# Mutating an antibody Fv against carbon monoxide dehydrogenase

Target, carbon monoxide dehydrogenase from Candidatus Marsarchaeota, possibly one domain (residues unprefixed): MILEGSREIAAPLDVVWDFVTDLNRVTKCIPDTTVEKIEGDSFKAKMKMGVGFIRGTFDGQFSLVDKNPKSSFSIKGTTKGMGNTVNVAINITLEPSGSNVSLRYKADVIVSGTLASMGARFMDDAAQKIVNQMFDCLKASISSK

Starting Fv (heavy chain H: and light chain L:, each numbered sequentially): VH: QVQLVQSGAEVKKPGSSVKVSCKASGGSISDLAISWVRQAPGQGLEWMGWIFLKYDVTNYAQKFQGRVIITADESSNTAYMELNSLKSEDTAVYYCAKLRNPDDDDDYGYYPYALDIWGQGTMVTVSS VL: DIVLTQTPLSLPVSLGDQASISCRSSQSPNEDYPYIYVHWYLQKPGQSPKLLIYKTSNRYSGVPDRFSGSGSGTDFTLKISRVEAEDLGVYFCSQAHGLLHITFGAGTKLELK

Co-folded model of the target and the binder:
């Protein structure tokens, strides 16, 4: 399943890049998540995820890989919970957009288990809730300089 | 408060199908998770499946997989259960029931799901 | 599949007695299910089941305080401190698992001696 979108960020490219690649800062913007450990470009976390009646706790492990400074990187990870395994590969691209930065994301999500029968609409709503909260936090954190 | 009202009793021949309706009031069917449960005469409760219309998600008990179809229609505010290839063993009262809405203190990853509002039941008799 | 075993299957009582009904889950707590929640329903003759207790110990709205639920691990109990005539009927426990799959116990008939 492919999930993609873009957001405009009113900040210098260097500031956005430094924020989104600093796990000590960016992981504080993941909603309903407890970060258990950060080691280099990898982290482990316990995440509460779901929409409506379908909700659960997931144990996740993620890494930043393929960094091209101030341009792009990928996030690869696995979450496990509710008897399911979710594999995620996210490509992030930053581009100048006038005085702003355009952040594009493309996530490839593979679900193994009973949640695999959930429709794309459910998965998109769950992902958009996370994405919206992360961007609100990112914008607030950058503006507070 | 949500209420669930079901269609009337039916008598069916073996090999035919039945479609039972469950009309919601006091709330939108798209915001509800509706389960179907049956009870053969003198027997216990048997879960058949559920629907959450908002996301077009259905799930069925393995025993009924391939014979049961659960649907819902937002415009009529009604859920449906269709059971195909009827046998005499399918003679039962069929209930619709909604899941209790989760609240802020419900635990994630634990299944706290109870059926809080039930329809009145629909007797389906399968006889030659 | 998960099995809920209720005991006893029939419980004869006199009005005013204390009653106790047991429900045991075949599923042990594990990493995917660290806690088990059991729910209790009463079905009176000719009526739909009605929720009494949810999440093991929470009384549903309008349920008298003579009903109490308890339990942990795989063993759960419904107690009625003083049985009244309106309490007669069949009691079912239930558990959810997987993607909202629901299993019921076989039922316990509470009836007069």
């Amino acid at each position: 399943m492919i999930l993609e979108g873009s957001r405009e960020i009113a900040a210098p490219l260097d500031v956005v890049w430094d924020f989104v690649t600093d796990l000590n800062r960016v992981t504080k913007c993941i909603p309903d998540t407890t970060v258990e450990k950060i080691e280099g470009d990898s982290f482990k976390a316990k995440m509460k995820m779901g929409v409506g009646f379908i909700r659960g706790t997931f144990d996740g492990q993620f890494s930043l890989v393929d960094k091209n400074p101030k341009s792009s990187f990928s996030i690869k990870g696995t979450t496990k919970g509710m008897g399911n395994t979710v594999n995620v590969a996210i490509n992030i691209t930053l581009e100048p957009s006038g005085s702003n930065v355009s952040l594009r994301y493309k996530a490839d999500v593979i679900v193994s288990g009973t949640l695999a029968s959930m429709g794309a609409r459910f998965m998109d709503d769950a992902a958009q809730k996370i994405v919206n909260q992360m961007f609100d936090c990112l914008k607030a954190s950058i503006s507070s300089k | 408060q949500v209420q669930l009202v079901q269609s009337g009793a039916e008598v069916k021949k073996p090999g035919s199908s039945v479609k039972v309706s469950c009309k919601a009031s006091g709330g939108s069917i798209s915001d509800l998770a509706i389960s179907w449960v049956r009870q053969a005469p003198g027997q216990g409760l048997e879960w058949m499946g559920w629907i959450f219309l908002k996301y077009d998600v259905t799930n069925y008990a393995q025993k009924f997989q391939g014979r049961v179809i659960i649907t819902a229609d937002e415009s009529s505010n009604t859920a449906y259960m269709e059971l195909n290839s009827l046998k005499s063993e399918d003679t039962a009262v069929y209930y619709c029931a909604k899941l209790r809405n989760p609240d802020d203190d419900d635990d994630y990853g634990y299944y706290p799901y109870a059926l809080d509002i039930w329809g009145q039941g629909t007797m389906v008799t399968v006889s030659s | 599949d998960i099995v809920l075993t209720q005991t006893p299957l029939s419980l004869p009582v006199s009005l005013g007695d204390q009653a106790s009904i047991s429900c045991r889950s075949s599923q042990s707590p594990n990493e995917d299910y660290p806690y088990i929640y059991v729910h209790w329903y009463l079905q009176k003759p000719g009526q739909s089941p009605k929720l009494l207790i949810y999440k093991t110990s929470n009384r549903y709205s309008g349920v008298p305080d003579r009903f109490s639920g308890s339990g942990s691990g795989t063993d759960f109990t419904l107690k009625i401190s003083r049985v009244e005539a309106e309490d007669l009927g069949v009691y079912f426990c239930s558990q959810a698992h997987g993607l909202l799959h629901i299993t019921f116990g076989a039922g316990t008939k509470l009836e007069l001696k």

All structures and outcomes here are computed predictions, unverified by measurement.

## H:F52V/V57S/G109L

In CDR-H2, H:F52 rests on F53 and H:V57 on M118, while H:G109 in CDR-H3 grazes R55, G56 and T57. Does this variant weaken or strengthen association with the target?

Prediction: Neither, so the start remains the running best. The smaller side chains keep their partners, H:L109 meets T57, and H:Y55 reaches M118. H:W50 leaves I54 and H:Y55 loses its hydrogen bond to D125, so gains and losses may cancel.

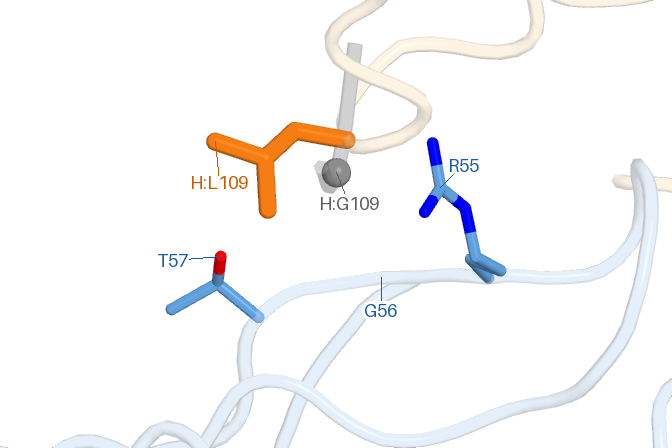
H:G109L beside R55, G56 and T57, with the old side chain gray, the new one orange and target residues blue. Throughout, dashed lines are the polar contacts of just the one model drawn; the discussion ignores those that don't recur across predictions.

## H:L32M/Y55N/D103L

H:L32 brushes F53 and H:D103 brushes R55. H:Y55 lies against V51 and the helical residues R121, F122 and D125, hydrogen-bonding to the last. Gain, loss or wash?

Prediction: Loss. No reliable pose emerges. Asparagine probably cannot cover the surface that tyrosine does, though any of the mutations could contribute.

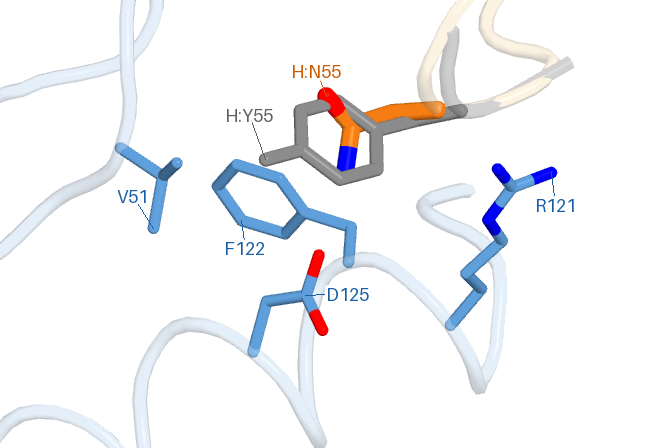
H:Y55N overlaid on the earlier pose, with V51, R121, F122 and D125.

## H:Y55F/P102Y/Y108L

H:Y55 hydrogen-bonds to D125, and H:P102 contacts F53 and R55. H:Y108 covers K48, R55 and G56 and makes a backbone hydrogen bond with T57. Would this variant bind more weakly than the running best, or more strongly?

Prediction: More weakly, most likely, with an uncertain pose. The missing hydroxyl may not explain it, since the first variant loses the D125 bond without net cost. Replacing a rigid proline could also unsettle CDR-H3.

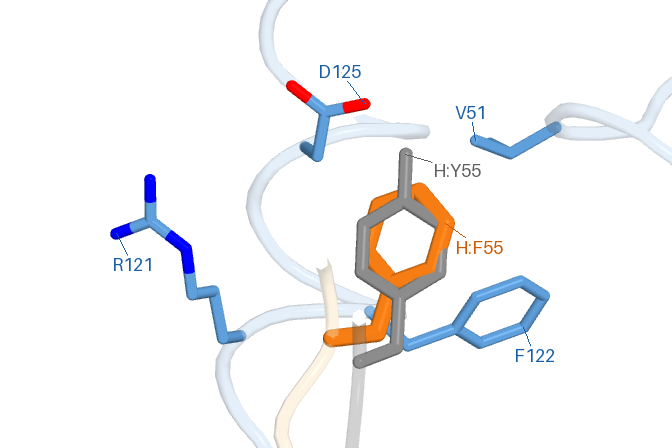
H:Y55F with V51, R121, F122 and D125.

## H:Y108E with L:D32W/L99R

H:Y108 lies across K48, R55 and G56, L:D32 in CDR-L1 skims G83, and L:L99 in CDR-L3 packs against I54 and M118. Do these mutations weaken binding?

Prediction: Yes, greatly, and the model cannot place the Fv reliably. Charged arginine between two hydrophobic residues is a plausible cause, though it is not tested alone.

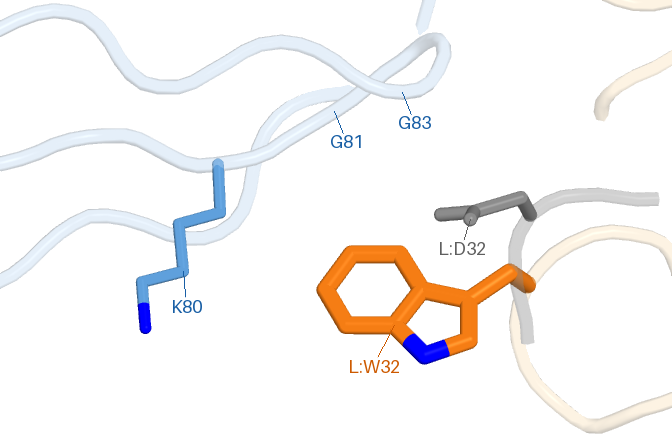
L:D32W overlaid on the earlier pose, with K80, G81 and G83.

## H:N101E/Y108D/Y113L

Within CDR-H3, H:N101 grazes F53, H:Y108 covers K48, R55 and G56, and H:Y113 both packs against F53 and hydrogen-bonds to its backbone. Is this variant bad news for binding?

Prediction: Neither good nor bad, so it is set aside. H:E101 has no lasting contact, H:D108 only brushes K48 and T57, and H:L113 keeps the packing without the bond. New contacts may compensate: H:W50 shifts from I54 to F53 and M118, and L:Y33 bonds to the M82 backbone.

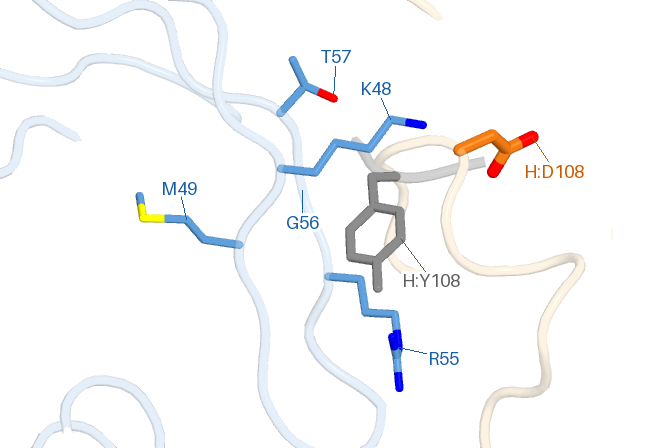
H:Y108D with K48, M49, R55, G56 and T57.

## H:A33F

H:A33 in CDR-H1 offers only a methyl group to the target's loop residue F53. Does phenylalanine weaken or strengthen the association?

Prediction: It strengthens it, and this becomes the running best. H:F33 still contacts F53, although H:W50 loses I54. A larger hydrophobic side chain probably buries more of the F53 ring.

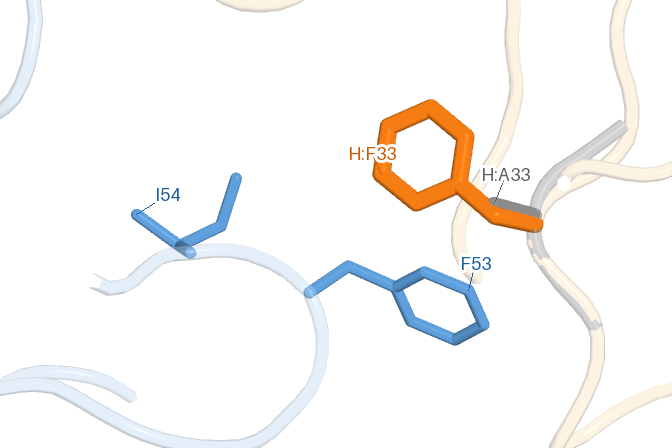
H:A33F with F53 and I54.

## H:D103S/G109V with L:Y33L

In the running best, H:D103 grazes R55 and H:G109 pairs with it backbone to backbone. L:Y33 touches M82 and G83 and hydrogen-bonds to the M82 backbone. Gain, loss or wash?

Prediction: Wash, and the mutations are dropped. H:S103 still grazes R55, but H:V109 and L:L33 make no persistent contact. Other residues seem to cover for them: H:Y108 hydrogen-bonds to R55 and H:Y110 settles against M82.

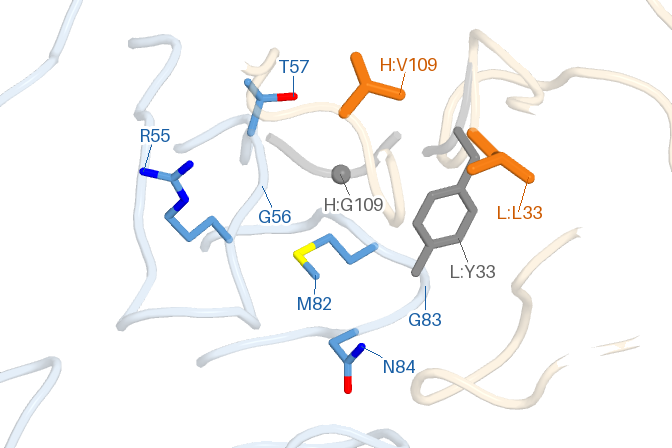
L:Y33L and H:G109V with R55, G56, T57, M82, G83 and N84.

## H:L99G

H:L99 in CDR-H3 is another hydrophobic neighbor of F53. Would the glycine variant bind more weakly or more strongly?

Prediction: More weakly, most likely. H:G99 hardly reaches F53. Removing the side chain presumably opens a gap beside the ring and may loosen the loop.

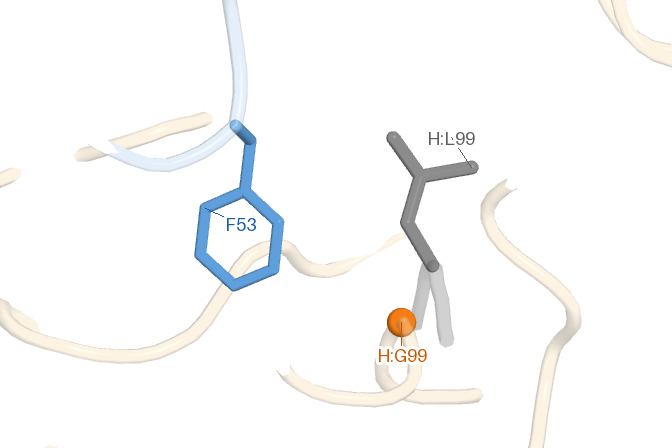
H:L99G beside F53.

## H:K54E/Y55E/Y108R

H:K54 lightly touches R121 and D125. H:Y55 packs against both and F122, bonding to D125, while H:Y108 spans K48, M49, R55 and G56. Do these charge changes weaken binding?

Prediction: Yes, severely, leaving no dependable pose. The glutamates may repel D125 and the arginine may repel K48 and R55. The packing of both tyrosine rings is also removed, so the causes cannot be separated.

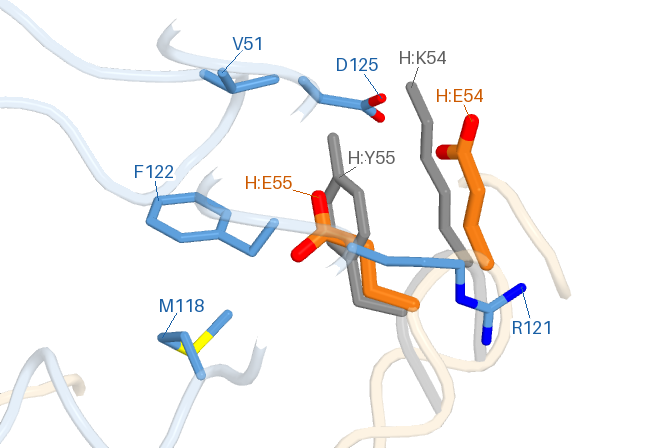
H:Y55E and H:K54E overlaid on the earlier pose, with V51, M118, R121, F122 and D125.

## H:F33I/D107E/P112I

H:F33 sits against F53, while H:D107 and H:P112 in CDR-H3 have no regular target contact. Is this combination bad news for binding?

Prediction: No, it is good news, and all three mutations enter the running best. H:I33 keeps F53, so an aromatic ring appears unnecessary there. H:E107 brushes R55, and H:I112 makes no lasting contact. H:Y55 gains M118, and H:Y110 gains I54 and M82. A reshaped CDR-H3 may help, but no single mutation can take the credit.

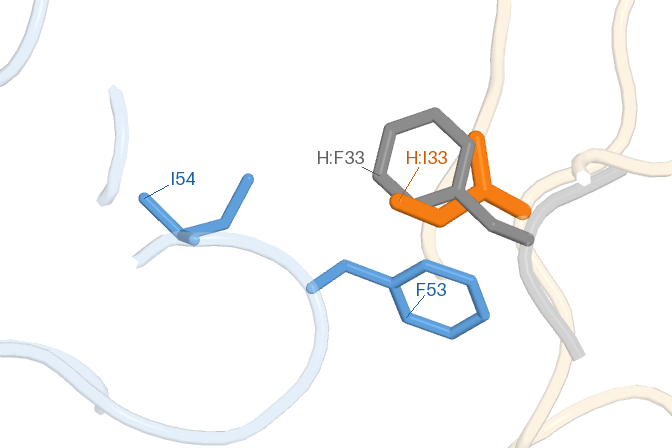
H:F33I with F53 and I54.

## L:L99G

L:L99 now nestles among I54, T114 and M118. Does glycine weaken or strengthen the association?

Prediction: It weakens it sharply, and the pose becomes unreliable. Leucine appears to bridge the target's loop and helix with a nonpolar side chain, which would also explain the earlier result with arginine.

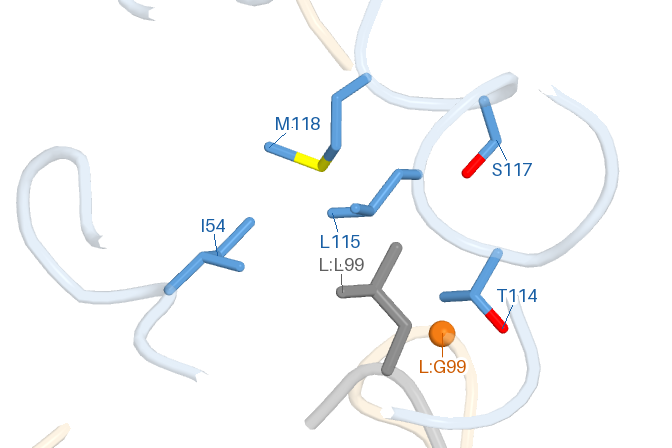
L:L99G with I54, T114, L115, S117 and M118.

## H:V57I/P102R/G109K

H:V57 touches M118, H:P102 touches F53 and R55, and H:G109 shares a backbone hydrogen bond with R55. Gain, loss or wash?

Prediction: A large loss, with no trustworthy pose. Two new positive charges near R55 may be repelled. Proline's shape may matter too, since both variants that replace H:P102 fare worse.

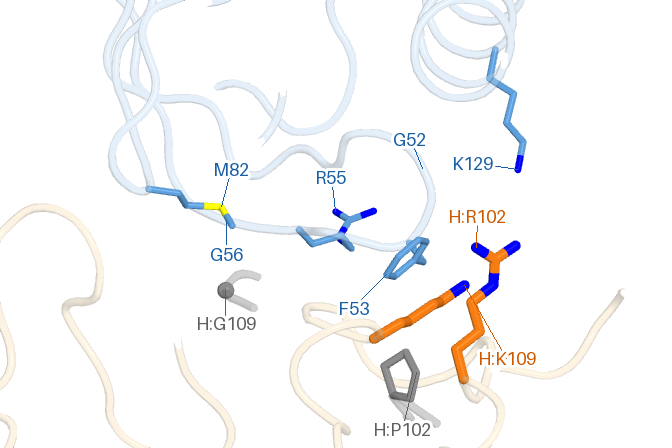
H:P102R and H:G109K with G52, F53, R55, G56, M82 and K129.

## H:Y55K

H:Y55 now lies along M118, R121, F122 and D125, still hydrogen-bonding to D125. Would the lysine variant bind more weakly or more strongly?

Prediction: Far more weakly, most likely, and the model finds no convincing placement. Lysine could in principle pair with D125, but it would also sit near R121. The site seems to favor tyrosine's broad ring and polar tip together.

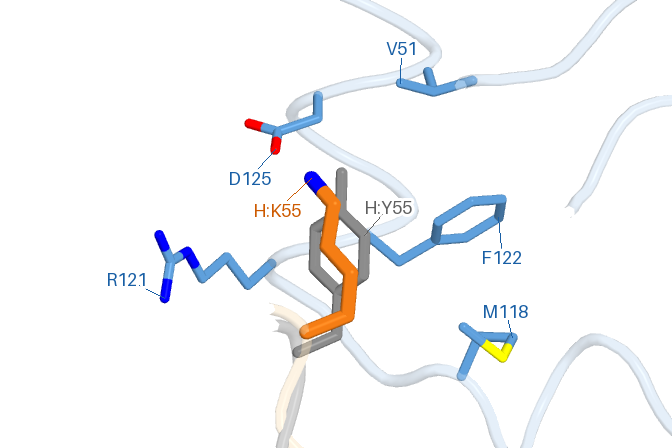
H:Y55K overlaid on the earlier pose, with V51, M118, R121, F122 and D125.

## H:F52D/Y55R/G109N

H:F52 contacts F53, H:Y55 covers the helix from M118 to D125, and H:G109 bonds to the R55 backbone. Do these mutations weaken binding?

Prediction: Yes, by a wide margin, and the pose is unresolved. Arginine may share lysine's problem, and aspartate is probably a poorer neighbor for F53 than the valine tolerated earlier.

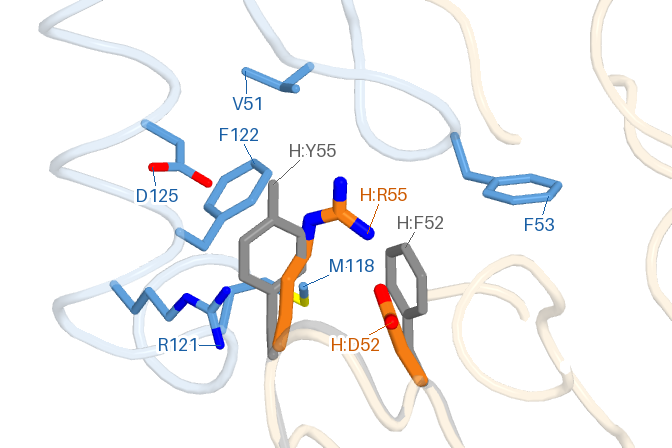
H:Y55R and H:F52D overlaid on the earlier pose, with V51, F53, M118, R121, F122 and D125.

## The final design

The best design carries H:A33I/D107E/P112I relative to the start. It is predicted to bind far better, with moderate confidence in the modelled interface.

Final sequence: VH: QVQLVQSGAEVKKPGSSVKVSCKASGGSISDLIISWVRQAPGQGLEWMGWIFLKYDVTNYAQKFQGRVIITADESSNTAYMELNSLKSEDTAVYYCAKLRNPDDDDEYGYYIYALDIWGQGTMVTVSS VL: DIVLTQTPLSLPVSLGDQASISCRSSQSPNEDYPYIYVHWYLQKPGQSPKLLIYKTSNRYSGVPDRFSGSGSGTDFTLKISRVEAEDLGVYFCSQAHGLLHITFGAGTKLELK

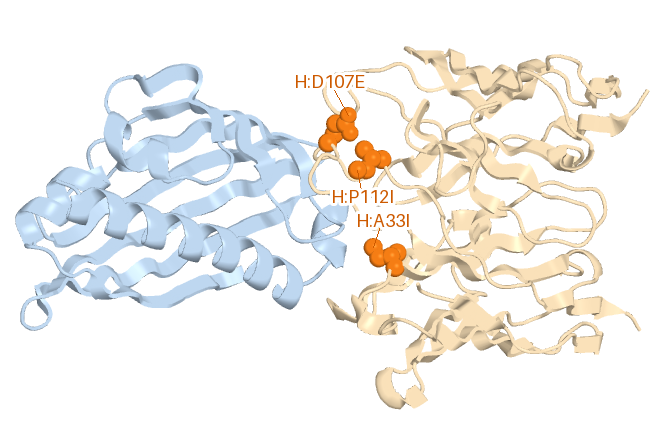
The final complex, with the target pale blue, the binder pale orange and side chains that differ from the start as orange spheres.

## What this target wants

The predictions favor a hydrophobic enclosure for F53, with a side chain larger than alanine at H:33 and leucine at H:99, alongside H:F52, H:P102 and H:Y113. They also favor leucine at L:99 against I54, T114 and M118, and tyrosine at H:55 against the helix around F122 and D125. Every variant that replaces this tyrosine fares worse, though only lysine is tested alone.

H:52, H:57, H:108, H:109, H:113 and L:33 each tolerate some substitution, at least in combination. The predictions disfavor glycine at position 99 of either chain and lysine at H:55. With less certainty, they warn against replacing H:P102, putting charges on hydrophobic contacts, and adding positive charge near the target's K48 and R55.